The surface that this nanobody covers on YneA, a cell division suppressor from Bacillus licheniformis, is made of helices and the loops that flank them. It mixes aromatic and aliphatic side chains with charged and polar groups.

Target sequence: MKKESLIFVSLFTAVISCCILFVSFAGKIEERKQYVKIEVQEGDTLWELADRIKGGKTADKHKFIEWVADKNNLPTSVIKPGDVLILPVAKQHSDQYQLAVVE

Starting nanobody: QWQLVESGGGLVQAGGSLRLSCTASGFTLSLAFTAWYRQTAGNEREWVAFILPSGLIDYAKSVKGRFTISRDNAKNTVYLQMNSLKPEDTAVYYCATLTPEDYESGEPHWGQGTPVTVSS

This is the structural model for those sequences.
């Protein structure tokens, strides 16, 4: 079995490895792109946003609020009109929640 | 072995003040999402305020400016200072916590509640 066969096997292995890495990386990029940014409107609260988006179980609303606080590095201050928040909502679904999407 | 105990409720005249306490044993409140809820007969529990482990606070519109939530980590206690009370604030007040370990169950830990009555 010749030098040409070893080269082919090496290239094939490298291509497969790169494909695996690419799929992993593309998946992470696609996940990140799914998040929307919104502008806080007059009267908004984190609870009201959680209720509108998650509804149902109290635990899901709590998890939403903690996610938003962590992702946006929210300080101890209350959110106020004009703040921009990243939410765990896919951009293609943002219209159904009547969100004030920015970009 | 853990529990939440609410206290401080009672009867007060409109315009008065009460301070509710929620003390935990068996787990640490500074590491948990803690919220106050209230409930009138025949209705669902209504969210009042929350405090995150980070110290982030928010309030329902109906109580903002009148109620203040705070936490004393040394006493493992969360407080709800209720000022300028109105008859509409009459309810049973509950504290609830959700730790990261509870996220899969979907169930927060609830206290037994403390009744508050505001007379006109």

All structures and binding effects here are computed, not measured, and may be mistaken. Residues are numbered sequentially along each chain, without an antibody numbering scheme.

At the start, the binder's F33 in CDR1 and F50 in CDR2 meet the target's helices, while its framework residues Y37 and W47 lie against the target's own W47. CDR2 also reaches the target loop around L74, and CDR3 lies near target T58 and K63. Each trial edits the baseline, the best design so far.

Trial 1 makes the edit P108->L in CDR3, where the proline rests on target T58. Predicted binding is about the same, and the edit is not kept. Leucine also reaches target A59 and H62, but binder L98 loses those same partners, so the gain and loss may cancel.

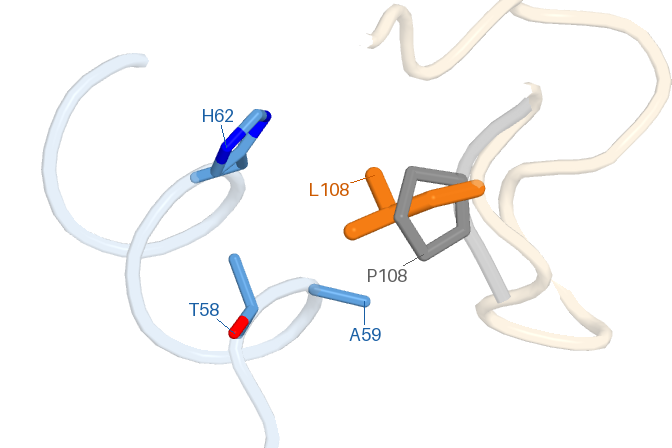
P108->L is shown with the old side chain in gray, the new one in orange, and target T58, A59 and H62 in blue. Dashes in these pictures mark polar contacts in a single prediction; the discussion ignores those that don't recur across predictions.

Trial 2 tests T28->P at a CDR1 position with no lasting target contact. It comes out level in the prediction, and the baseline stands. Proline does not engage the target either, and a new backbone hydrogen bond between binder I57 and target T76 brings no evident benefit.

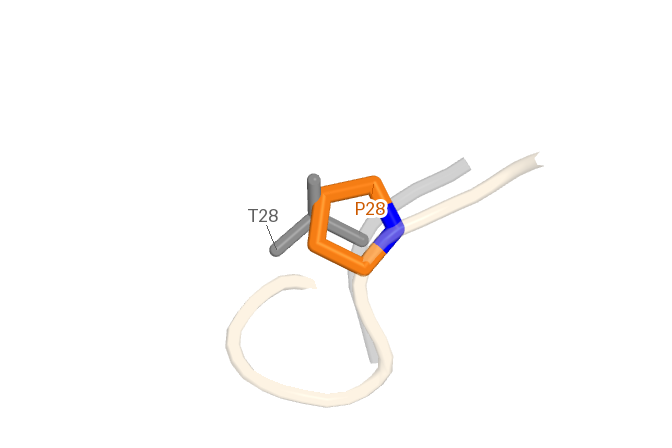
T28->P is shown with no target residue near enough to draw.

Trial 3 combines T28->P + S105->T, adding a change to a CDR3 serine that grazes target K57. The pair is expected to make little difference, and neither edit is kept. Threonine also only grazes K57, while proline stays out of contact, suggesting that both positions are peripheral.

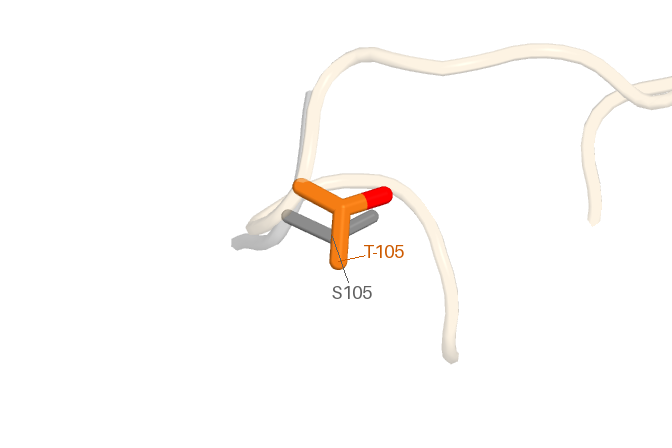
S105->T is shown without any target residue in drawing range.

Trial 4 introduces F50->W in CDR2, where phenylalanine lies against target L46 and I65. The edit is predicted to weaken binding and is dropped. The binder can no longer be placed reliably, so its contacts are unknown. The larger indole may not fit against these aliphatic side chains.

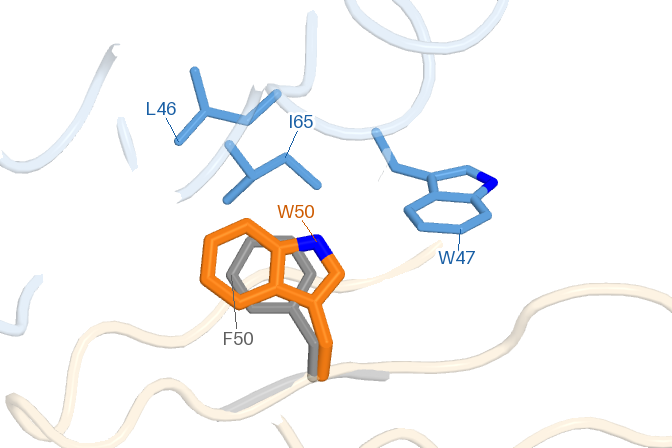
F50->W is shown beside target L46, W47 and I65.

Trial 5 pairs L52->I + G106->D. The CDR2 leucine sits on target I65, and the CDR3 glycine just brushes target A59. The pair is predicted to strengthen binding and becomes the baseline. I52 only skims target I65, E66 and A69, whereas D106 settles against target K57, T58 and A59 and hydrogen-bonds to the backbone of T58 and A59. Aspartate suits the exposed backbone NH groups at the start of a helix, a plausible source of the gain, although this trial cannot separate the edits.

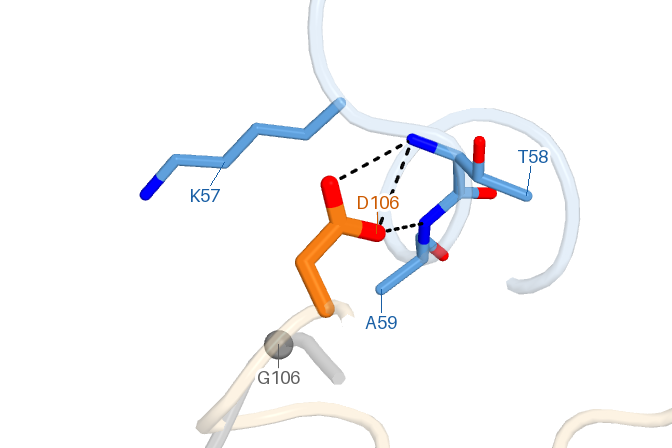
G106->D is shown with target K57, T58 and A59.

Trial 6 applies I52->V + D106->G, changing both the isoleucine that skims the target helix and the aspartate bonded to its start. The result is a poorer predicted binder, so I52 and D106 stay. No dependable structure of the complex emerges. Losing the aspartate's hydrogen bonds could be responsible, but so could the smaller valine.

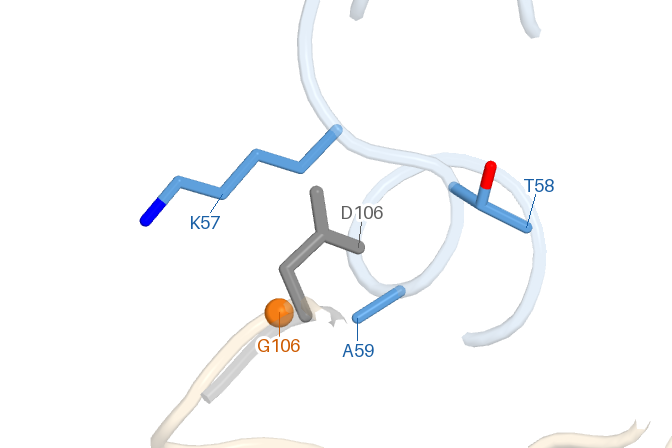
D106->G is shown near target K57, T58 and A59.

Trial 7 tries I52->H alone, at the light contact with target I65, E66 and A69. It comes out behind in the prediction and is set aside. Histidine touches target E66 and A69 and hydrogen-bonds to E66, but binder F33 and F50 both lose contact with target W47. The added polar contacts, here and elsewhere, apparently do not repay the lost aromatic packing.

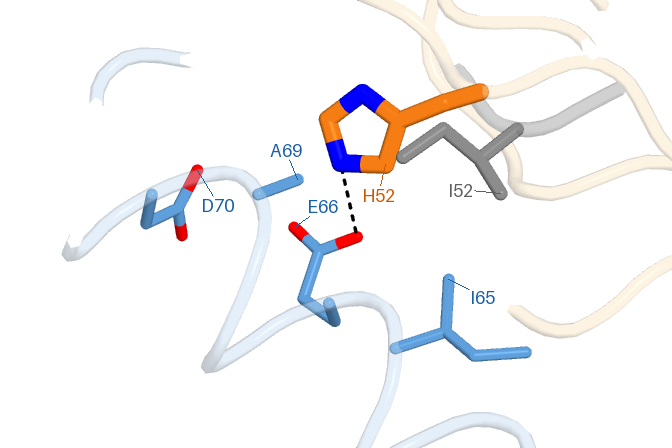
I52->H is shown with target I65, E66, A69 and D70.

Trial 8 makes the single edit D106->V, replacing the aspartate that lies along target K57, T58 and A59. This is expected to hurt, and the aspartate is retained. Valine touches only K57, and its side chain cannot accept hydrogen bonds. This supports the idea that the aspartate's bonds to the target backbone matter in their own right.

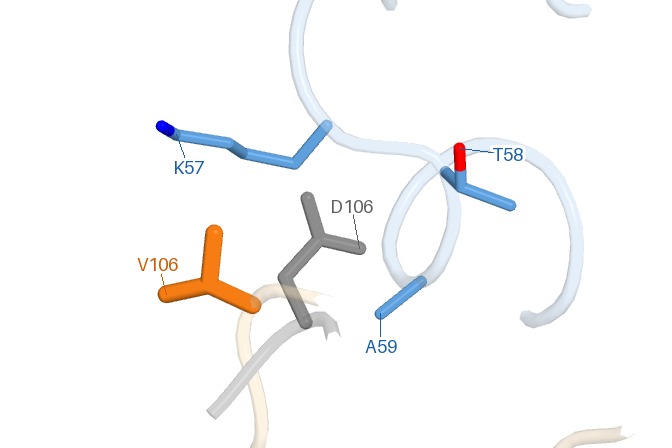
D106->V is shown next to target K57, T58 and A59.

Trial 9 tests F33->N + L56->N. Binder F33 contacts target W47, H62 and I65, while L56 in CDR2 contacts target A69 and L74. Together the edits are predicted to impair binding severely, and the baseline is unchanged. The binder's placement becomes uncertain. Removing hydrophobic surface is a likely cause, but this trial alone cannot assign it to either position.

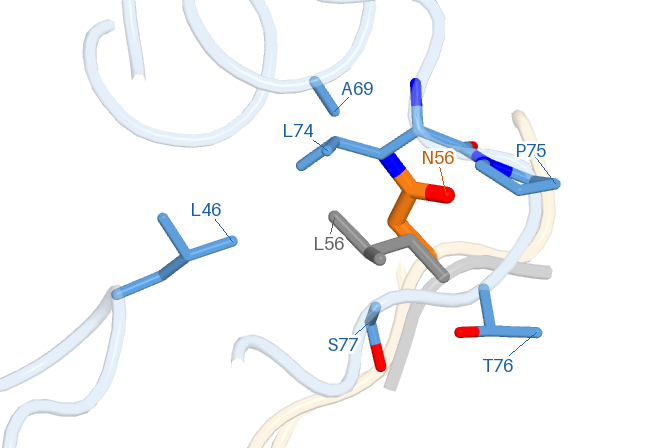
L56->N is shown among target L46, A69, L74, P75, T76 and S77.

Trial 10 introduces E104->P in CDR3, where glutamate has no persistent partner on the target. The edit is predicted to improve binding and is carried forward. Proline has no such partner either, so contacts do not explain the gain. It may stiffen the loop that presents binder Y103 and D106.

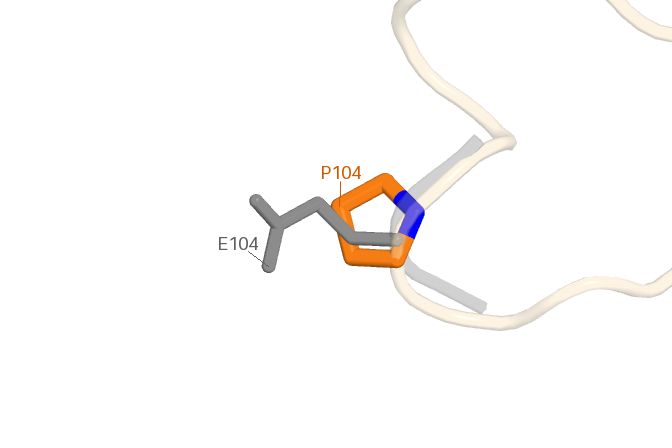
E104->P is shown with no target residue close enough to appear.

Trial 11 makes the edit D58->V in CDR2, where aspartate touches target T45 and hydrogen-bonds to the backbone of target L46. The variant comes out far behind in the prediction and is discarded. Its position on the target is unresolved. L46 begins a helical stretch, and valine probably leaves the backbone there without a hydrogen-bond acceptor.

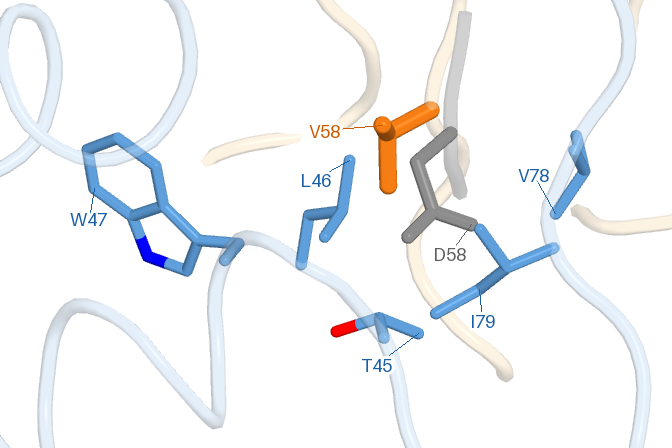
D58->V is shown with target T45, L46, W47, V78 and I79.

Trial 12 tests L56->N alone, replacing a leucine that now touches target L46, A69 and L74. This gives a better predicted binder, which becomes the baseline. Asparagine keeps the L74 contact and hydrogen-bonds to the backbone of target P75 and S77, while binder I57 gains contact with target T76. This loop seems to suit a polar partner. In hindsight, F33->N is the likelier cause of the loss in trial 9.

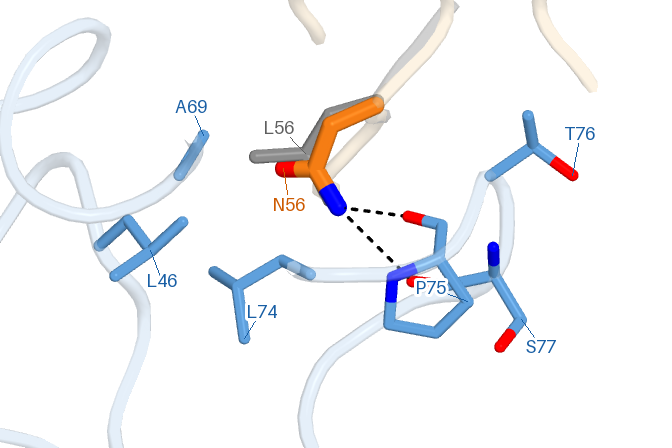
L56->N is shown beside target L46, A69 and the loop from L74 to S77.

Trial 13 tries F33->M, where the ring now lies against target W47, H62, I65 and E66. The edit is predicted to weaken binding greatly, so phenylalanine stays. Methionine keeps H62, I65 and E66, and its backbone hydrogen-bonds to E66, but it loses target W47. Binder N56 also loses its packing against target L74. A flexible chain probably cannot fill this site as a flat ring does.

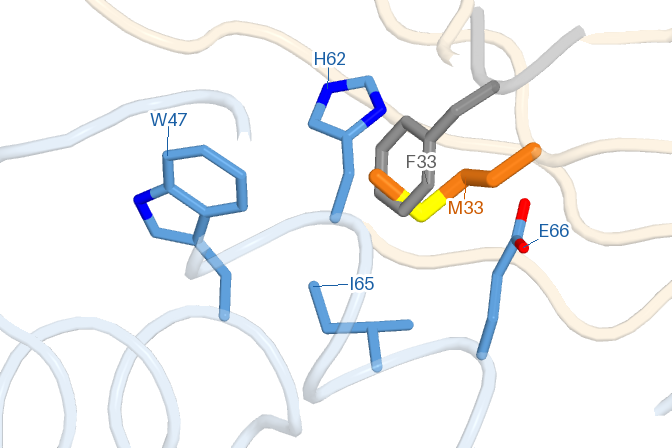
F33->M is shown with target W47, H62, I65 and E66.

Trial 14 introduces D58->N, replacing the aspartate that meets target T45 and the backbone of target L46. It is expected to hurt badly and is not adopted. The modelled complex is too uncertain to supply contacts. Asparagine has nearly the same shape as aspartate, so this result and the one for valine suggest a need for the charged carboxylate itself.

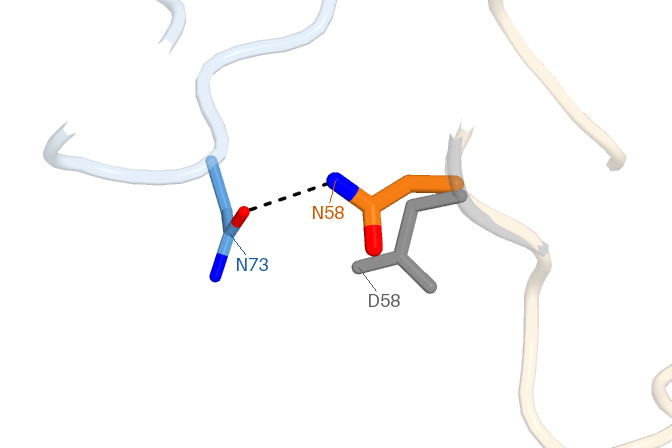
D58->N is shown with target N73, the old binder overlaid on the new pose.

The best design is the baseline from trial 12, carrying L52->I + L56->N + E104->P + G106->D. It is a far better predicted binder than the starting nanobody, and its interface is modelled with moderate confidence.

Final sequence: QWQLVESGGGLVQAGGSLRLSCTASGFTLSLAFTAWYRQTAGNEREWVAFIIPSGNIDYAKSVKGRFTISRDNAKNTVYLQMNSLKPEDTAVYYCATLTPEDYPSDEPHWGQGTPVTVSS

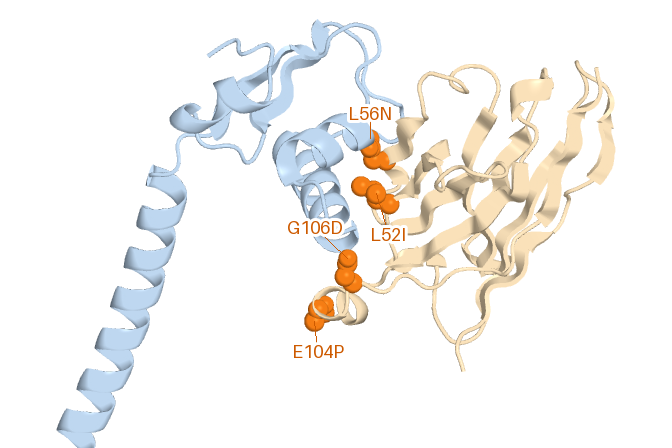
The final complex is shown with the target in pale blue, the binder in pale orange, and the side chains that differ from the start as orange spheres.

The predictions favor a binder with an aromatic center and polar side chains that grip the target's backbone around it. At the center, they prefer phenylalanine at binder positions 33 and 50, together covering target L46, W47, H62, I65 and E66. Around it, they favor aspartate at binder 58 for the backbone of target L46, aspartate at binder 106 for that of target T58 and A59, and asparagine at binder 56 for that of target P75 and S77. Proline at binder 104 is expected to help indirectly, and isoleucine is preferred to histidine at binder 52. The changes to avoid, as modelled, are enlarging the binder's F50, removing its F33 ring, replacing either of those aspartates with a neutral residue, and gaining a hydrogen bond at the cost of packing against target W47.